Interviewer: The starting design is an antibody Fv against ribosomal protein L7AE from Bacillota.

The target sequence is: MLDGLKRRNRVVGIKETRKAAEENRLECLIVASDADLRVVGQLKQYCEEKGIPIHMADSMKQLGKAAGIDVGASVVGVLAEQKGN

The starting design is: VH: EVQLVQSGAEVKKPGESLKISCKGSGYDFDYSFIGWVRQMPGKGLEWMGMIDPGWSKIYYSEKFKVQVTISADKSISTAYLQWSSLKASDTAMYYCARQDIESQDLRIYWGQGTLVTVSS VL: DIVMTQTPLSLSVTPGQPASISCRSSQSLLRSNGKTKLHWYLQKPGQSPQLLIYEVSKRASGVPDRFSGSGSGTDFTLKISRVEAEDVGVYYCMQEGLDTDTFGQGTKVEIK

In silico complex, binder last:
């Protein structure tokens, strides 16, 4: 799942991912297994209720690296493809 | 420059209603938990509950969930703590506190407190 | 509900001497993700509480290194290597749960 994440349209972090979810822009959610459960739990529940696929990464360090950033990430939202490829 | 400014002190009688406020500024109100903490005179801190204003999700301590109502008005960045019928045992200092949903900066910012006195 | 128990409830310390405060939870605070959300606060006289230590052992910004935290599972300790006059107040441990938080009873630290 994490292979090729750098090449996808994505948002990083809980704030931007919640915003994308509310705007129906998420294709899927990726959650780090060591992320703060209070912080990510509401977003996971929201995505489950909306039918947005959820994938787990092993750690915040792994997810951040896969997303092309030098810091860990608690979540990454993969964005749905825009009209007009 | 996160700030939480609480409404002023209140002197009330048993049976009266009360709604106190906590206005936040300097951050995204919709993306932080706002919690309420009670401190009775000479006593320790008690967590009462919290709200996620962005998704209107409210969490209560079991002790307080039938005693108070927690709410928020996102349009004015304000959280509320409300009693329908005050008791003398509600006399306390009430603090609001903020925690960023990202939790990368774990500093919890506190309001200045609202003293509520309930006596006949 | 997770109960947090602090000992001692009161501590009188000669300036420059160490102090140690214990906090015990009624159940393990180790989350399934390997994190432990156990925090320490100081409430100085007449002030709102302030964060000292988060996640067991991490010092908050601006907190002197004479403050340290340790522990795991159900048993946690806050240590002050050299108590100074500005350290007086009430210290609280607090567990941050998934839905609810809980404070310990507090430990009052005084200078004698």
């Amino acid at each position: 799942m994490l292979d090729g994440l750098k090449r996808r349209n994505r948002v990083v972090g809980i704030k931007e991912t919640r915003k994308a979810a509310e705007e129906n822009r998420l294709e899927c959610l990726i959650v780090a297994s060591d992320a703060d459960l209070r912080v990510v739990g509401q977003l996971k529940q929201y995505c489950e209720e909306k039918g947005i696929p959820i994938h787990m990464a092993d750690s915040m360090k792994q997810l951040g690296k896969a997303a092309g950033i030098d810091v860990g990430a608690s979540v990454v939202g993969v964005l749905a493809e825009q009209k007009g490829n | 420059e996160v700030q939480l400014v609480q409404s002023g002190a209140e002197v009330k009688k048993p049976g009266e209603s009360l709604k106190i406020s906590c206005k936040g500024s300097g951050y995204d109100f919709d993306y932080s938990f706002i919690g309420w903490v009670r401190q009775m005179p000479g006593k320790g801190l008690e967590w009462m509950g919290m709200i996620d204003p962005g998704w209107s999700k409210i969490y209560y301590s079991e002790k307080f969930k039938v005693q108070v109502t927690i709410s928020a008005d996102k349009s004015i960045s304000t959280a509320y703590l409300q009693w329908s019928s005050l008791k003398a045992s509600d006399t306390a200092m009430y603090y609001c506190a903020r925690q960023d949903i990202e939790s990368q900066d774990l500093r919890i910012y506190w309001g200045q407190g609202t003293l509520v006195t309930v006596s006949s | 509900d997770i109960v947090m128990t602090q000992t001692p409830l009161s501590l009188s310390v000669t300036p420059g001497q160490p102090a140690s405060i214990s906090c015990r939870s009624s159940q393990s605070l180790l989350r399934s993700n390997g994190k432990t959300k156990l925090h320490w606060y100081l409430q100085k006289p007449g002030q709102s509480p302030q964060l000292l230590i988060y996640e067991v052992s991490k010092r908050a910004s601006g907190v002197p290194d004479r403050f340290s935290g340790s522990g795991s599972g159900t048993d946690f300790t806050l240590k002050i290597s050299r108590v100074e006059a500005e350290d007086v107040g009430v210290y609280y441990c607090m567990q941050e749960g998934l839905d609810t938080d809980t404070f310990g009873q507090g430990t009052k630290v005084e200078i004698k």

How does it sit on the target?

Designer: The predictions don't settle on a reliable position for it. All structures and binding effects here are computed, and none are measured. Residues labelled VH or VL are the binder's, numbered sequentially along each chain. Each candidate is built on and compared with the template, meaning the best design so far.

Interviewer: True or false: VH Ile101 to Met, in CDR-H3, strengthens predicted binding.

Designer: True, predicted binding improves greatly. The Fv now takes a definite position, with Met101 resting against the target's Arg18 and Val39, both in helices. Methionine is longer and more flexible than isoleucine, so it may reach that surface more easily. This candidate becomes the template.

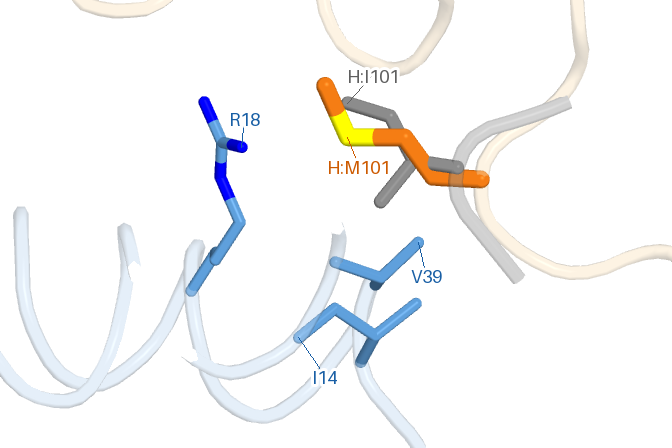
VH Ile101 to Met, with the old side chain gray, the new one orange, and target Ile14, Arg18 and Val39 blue. In every panel, a dashed line is a polar contact in that particular model; only those that persist from model to model count as bonds in the text.

Interviewer: Does VL Asp101 to Arg, in CDR-L3, raise, lower or preserve predicted binding?

Designer: It lowers it sharply in the prediction. Asp101 forms a salt bridge with the target's Arg38, and with arginine there the Fv can no longer be placed reliably. The likely cause is that an attraction gives way to repulsion between positive charges. The template keeps aspartate.

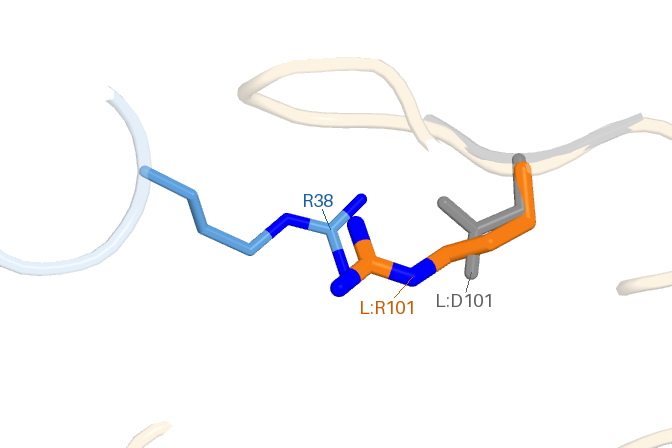
VL Asp101 to Arg, overlaid on the template's pose, with target Arg38.

Interviewer: How would you characterise VH Asp30 to Glu together with VL Arg31 to Gln?

Designer: Favourable: modelled binding improves. In CDR-H1, either acid only grazes the target's Arg18. In CDR-L1, Arg31 makes a salt bridge with target Asp36 and lies against Leu37, whereas glutamine just brushes Leu37. Those contacts don't explain the gain, and neither mutation can take the credit alone. Both enter the template.

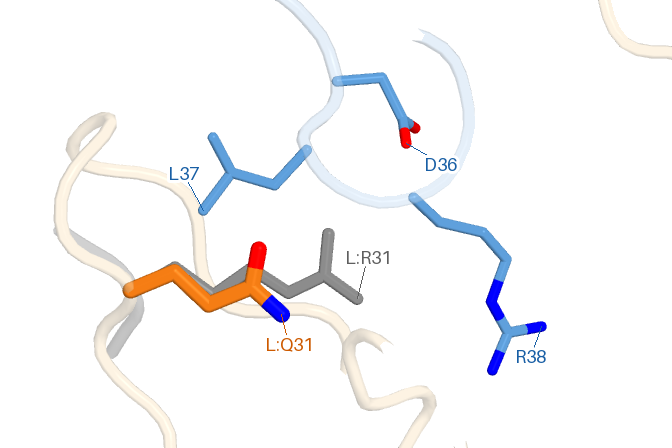
VL Arg31 to Gln, with target Asp36, Leu37 and Arg38.

Interviewer: True or false: VH Met101 to Tyr with VL Lys35 to His strengthens predicted binding.

Designer: False; predicted binding is essentially unchanged. In this template Met101 leans on target Arg18, while tyrosine lies against Ile14 and Val39. In CDR-L1, histidine turns a faint contact with target Asp34 into a hydrogen bond to its backbone. VH Gly54 gains a backbone hydrogen bond to target Arg18, but VH Asp52 loses its salt bridge there, and VH Trp55 lets go of target Glu22. Gains and losses appear to cancel, and the template stays.

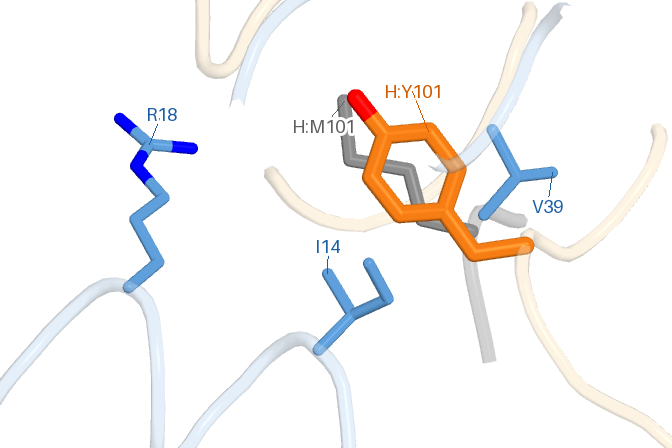
VH Met101 to Tyr, with target Ile14, Arg18 and Val39.

Interviewer: Is VL Ser32 to Lys expected to raise, lower or preserve binding?

Designer: It is expected to preserve it. This CDR-L1 serine hardly reaches the target's Leu37, while lysine settles against it. The extra contact may be too modest to repay the cost of restraining a flexible side chain. Serine stays.

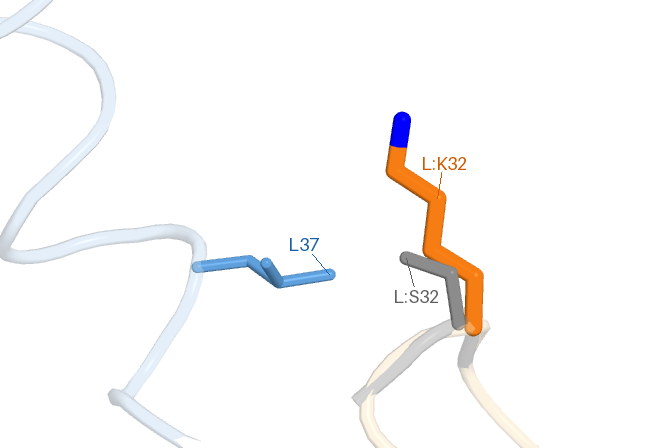
VL Ser32 to Lys, with target Leu37.

Interviewer: Characterise the effect of VL Gln31 to Arg with VL Gly97 to Leu.

Designer: Strongly unfavourable: computed binding suffers badly. The backbone of Gly97, in CDR-L3, hydrogen-bonds to target Arg38, while leucine makes no lasting contact. Position 31 swaps a slight touch on target Leu37 for one on Asp36. Elsewhere the packing shifts, and VH Gln99 and VH Tyr59 lose their hydrogen bonds to target Arg38 and Gln42, respectively. Leucine's bulk may disturb the fit around Arg38, though the pair doesn't isolate it. Neither mutation is kept.

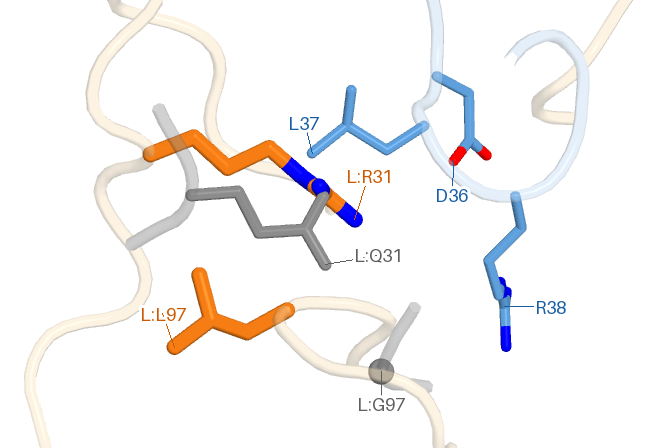
VL Gln31 to Arg and VL Gly97 to Leu, with target Asp36, Leu37 and Arg38.

Interviewer: True or false: VL Asn33 to Gly strengthens modelled binding.

Designer: False; modelled binding gets weaker. This CDR-L1 asparagine sits against the target's Asp34 and Leu37 and hydrogen-bonds to the backbone of Ala35. Glycine only skims target Ser33 and Asp34. An amide suits the exposed backbone of a loop, and removing it probably loosens that hold. Asparagine stays.

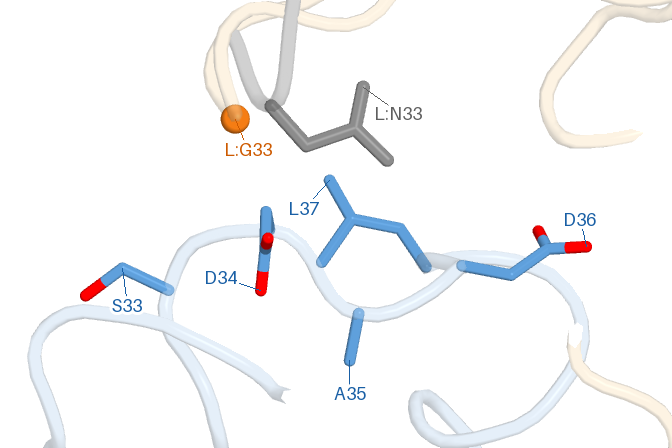
VL Asn33 to Gly, with target Ser33, Asp34, Ala35, Asp36 and Leu37.

Interviewer: Does VH Met101 to Ile with VH Glu102 to Gln raise, lower or preserve predicted binding?

Designer: The pair is predicted to lower it. Methionine's packing against target Arg18 gives way to glancing contacts with Ile14, Arg18 and Val39. Glu102 lies against target Ile14 and Lys15 and hydrogen-bonds to their backbone, but glutamine keeps only the packing on Lys15. Those residues begin a helix, where free backbone NH groups welcome a negative charge, so a neutral amide plausibly fits less well. Either mutation could contribute, and both are dropped.

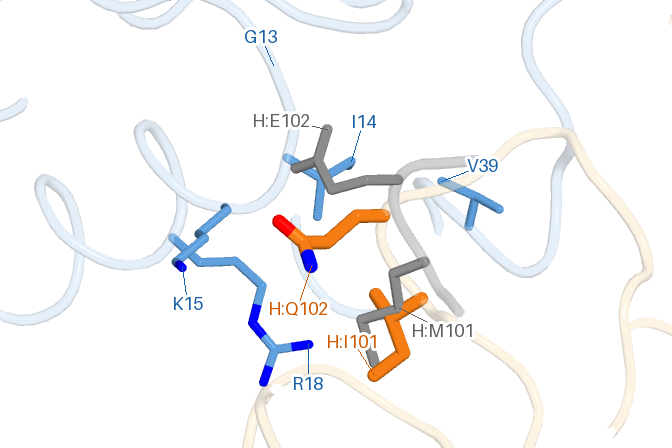
VH Met101 to Ile and VH Glu102 to Gln, with target Gly13, Ile14, Lys15, Arg18 and Val39.

Interviewer: What is the effect of VH Gly54 to His with VH Gln99 to Leu?

Designer: Very unfavourable: predicted binding falls a long way. In CDR-H2, glycine scarcely meets target Arg18 and Glu22, whereas histidine presses on both and hydrogen-bonds to Glu22. In CDR-H3, however, leucine cannot make Gln99's hydrogen bond to target Arg38, and VH Phe33 also comes off target Val39. A nonpolar group beside that arginine may cost more than histidine adds, although the effects can't be separated. The template stands.

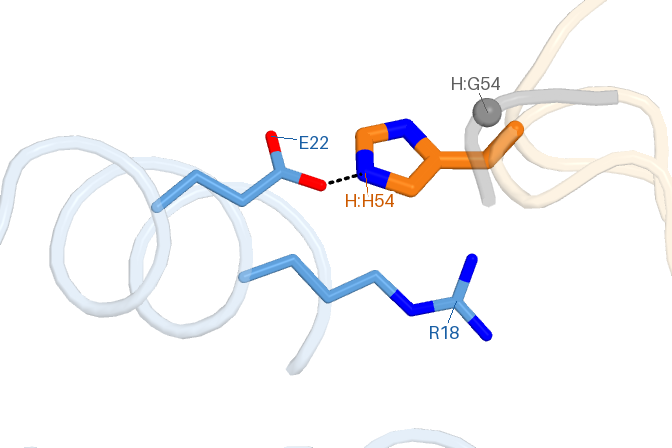
VH Gly54 to His, with target Arg18 and Glu22.

Interviewer: True or false: VL Ser32 to Thr with VL Glu96 to Asp strengthens computed binding.

Designer: False; computed binding weakens. Position 32 stays at the fringe of target Leu37. Glu96, in CDR-L3, lies along target Arg38 and forms a salt bridge with it, despite the like charge of target Asp36 nearby. Aspartate hardly reaches the arginine, and VL Gly97 loses its hydrogen bond to it too. That suggests length matters as well as charge, though threonine may play a part. Neither is carried forward.

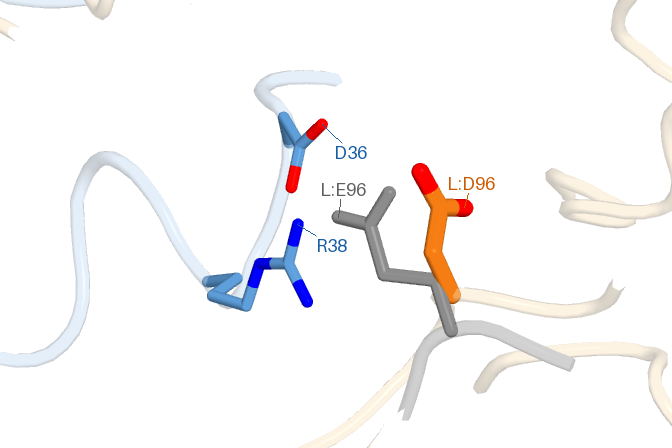
VL Glu96 to Asp, with target Asp36 and Arg38.

Interviewer: Indicate whether VH Trp55 to Leu raises, lowers or preserves predicted binding.

Designer: It lowers predicted binding. This CDR-H2 tryptophan spreads over the target's helical residues Arg18, Glu22, Gln42, Leu43 and Tyr46, and hydrogen-bonds to Glu22. Leucine keeps only Arg18 and Gln42. New backbone hydrogen bonds, from VH Glu30 to target Arg18 and VL Thr100 to target Arg38, apparently can't replace the broad ring. Tryptophan stays.

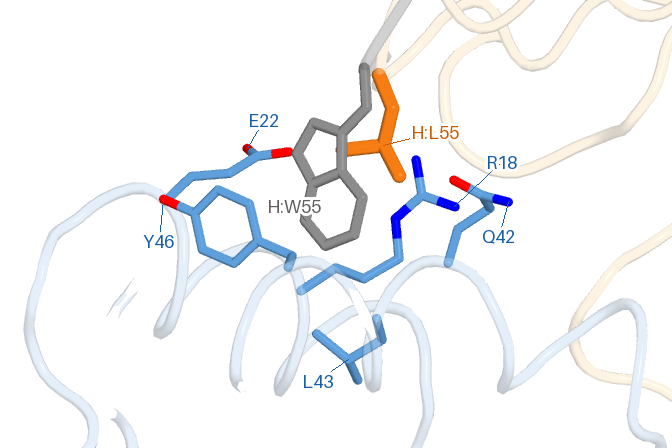
VH Trp55 to Leu, with target Arg18, Glu22, Gln42, Leu43 and Tyr46.

Interviewer: How would you characterise VH Lys57 to Asn with VH Tyr59 to Asn?

Designer: Neutral: modelled binding is about the same. Both CDR-H2 positions face target Gln42. Asn57 rests against it as lysine does, while Asn59 gives up tyrosine's hydrogen bond for a light touch. VH Met101 gains packing on target Ile14, so the lost bond may be either minor or compensated. The template is unchanged.

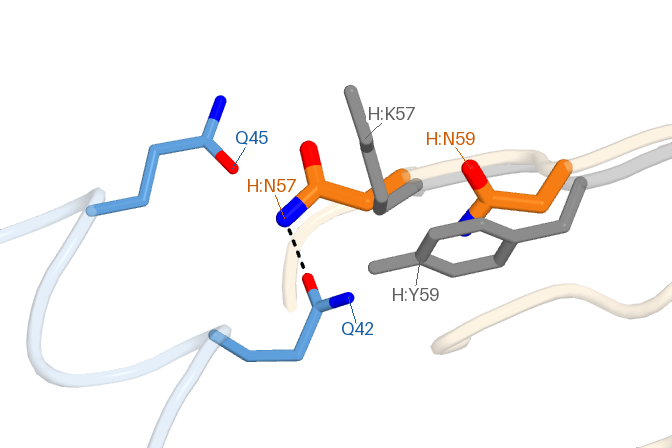
VH Lys57 to Asn and VH Tyr59 to Asn, with target Gln42 and Gln45.

Interviewer: True or false: VH Trp55 to Ala with VL Leu98 to Asp strengthens predicted binding.

Designer: False; binding is predicted to weaken. Of tryptophan's wide patch on the target, alanine retains only Gln42. In CDR-L3, aspartate keeps both leucine's packing against target Leu37 and its backbone hydrogen bond to Arg38. The missing ring is the likelier cause, given the result with leucine at VH 55, but a cost from aspartate can't be excluded. Both are left out.

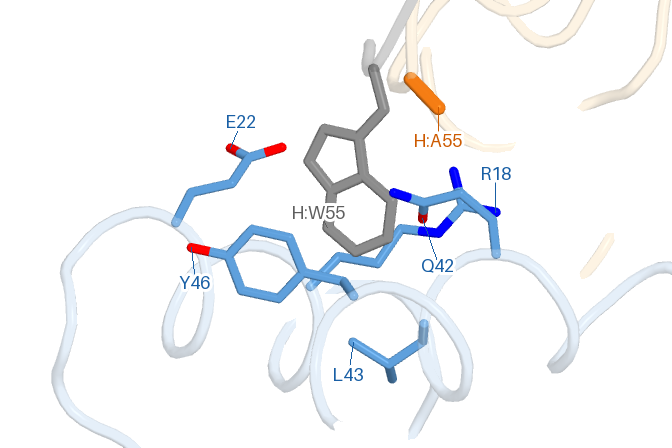
VH Trp55 to Ala, with target Arg18, Glu22, Gln42, Leu43 and Tyr46.

Interviewer: Does VL Gly97 to Ser raise, lower or preserve computed binding?

Designer: It preserves computed binding. Serine keeps the backbone hydrogen bond to target Arg38, VL Thr100 adds another, and VL Gln31 closes up to target Leu37, with no clear benefit. There seems to be room here for a small side chain. The template keeps glycine.

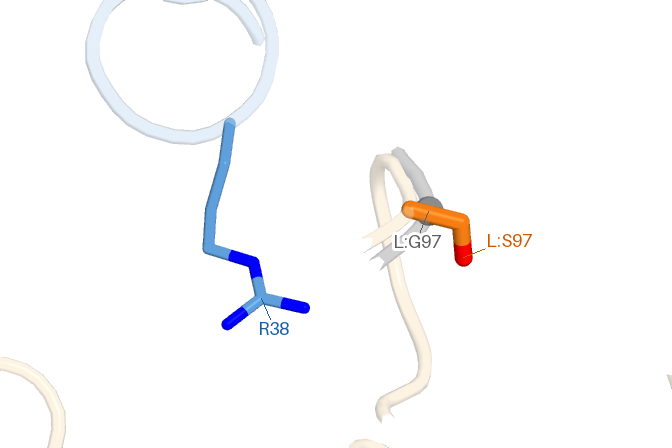
VL Gly97 to Ser, with target Arg38.

Interviewer: Characterise the effect of VH Glu30 to Asp with VH Gln99 to Arg.

Designer: Neutral: predicted binding hardly moves. Position 30 remains marginal to target Arg18. Position 99 exchanges its hydrogen bond to target Arg38 for a salt bridge with Asp36. One polar interaction may stand in for the other, which leucine could not offer. The template stays.

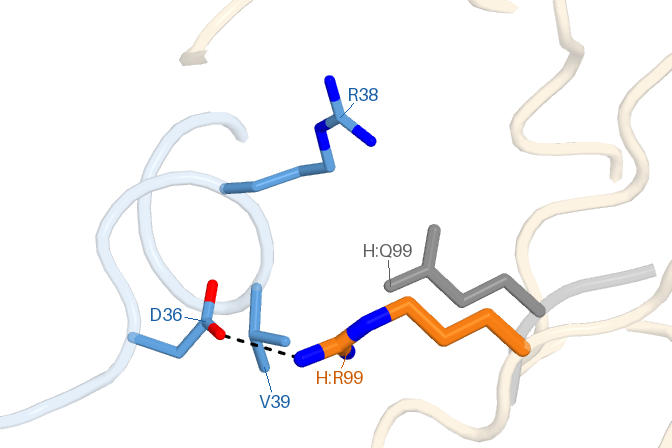
VH Gln99 to Arg, with target Asp36, Arg38 and Val39.

Interviewer: Which design is best overall?

Designer: The one carrying VH Ile101 to Met, VH Asp30 to Glu and VL Arg31 to Gln. It is predicted to bind far better than the start, with moderate confidence in the modelled interface.

Its sequence is: VH: EVQLVQSGAEVKKPGESLKISCKGSGYDFEYSFIGWVRQMPGKGLEWMGMIDPGWSKIYYSEKFKVQVTISADKSISTAYLQWSSLKASDTAMYYCARQDMESQDLRIYWGQGTLVTVSS VL: DIVMTQTPLSLSVTPGQPASISCRSSQSLLQSNGKTKLHWYLQKPGQSPQLLIYEVSKRASGVPDRFSGSGSGTDFTLKISRVEAEDVGVYYCMQEGLDTDTFGQGTKVEIK

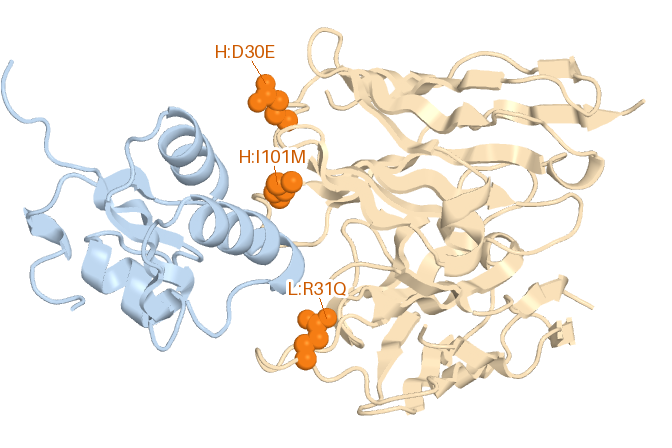
The whole complex, with the target pale blue, the binder pale orange, and the side chains that differ from the start as orange spheres.

Interviewer: What does this target want from a binder?

Designer: The predictions favour surrounding target Arg38 with acidic and polar partners: salt bridges from VL Asp101 and VL Glu96, backbone hydrogen bonds from VL 97 and 98, and a hydrogen bond from VH Gln99, with VH Phe33 and VH Met50 packed alongside. On the target's helices, they favour the broad ring of VH Trp55, a long hydrophobic side chain such as methionine at VH 101, and VH Glu102 against the backbone of target Ile14 and Lys15. On the loop around target Ala35, they favour the amide of VL Asn33. VH Asp28, VH Asp52 and VL Lys37 pair with target Lys15, Arg18 and Asp36, respectively, though no candidate varies them.

The predictions argue against arginine at VL 101, a smaller side chain at VH 55, glycine at VL 33 and isoleucine at VH 101. Less directly, paired mutations caution against bulk at VL 97, a shorter acid at VL 96, a nonpolar residue at VH 99 and losing the charge at VH 102. VL 32, VH 57 and VH 59 look more tolerant, and added contact alone doesn't ensure better predicted binding.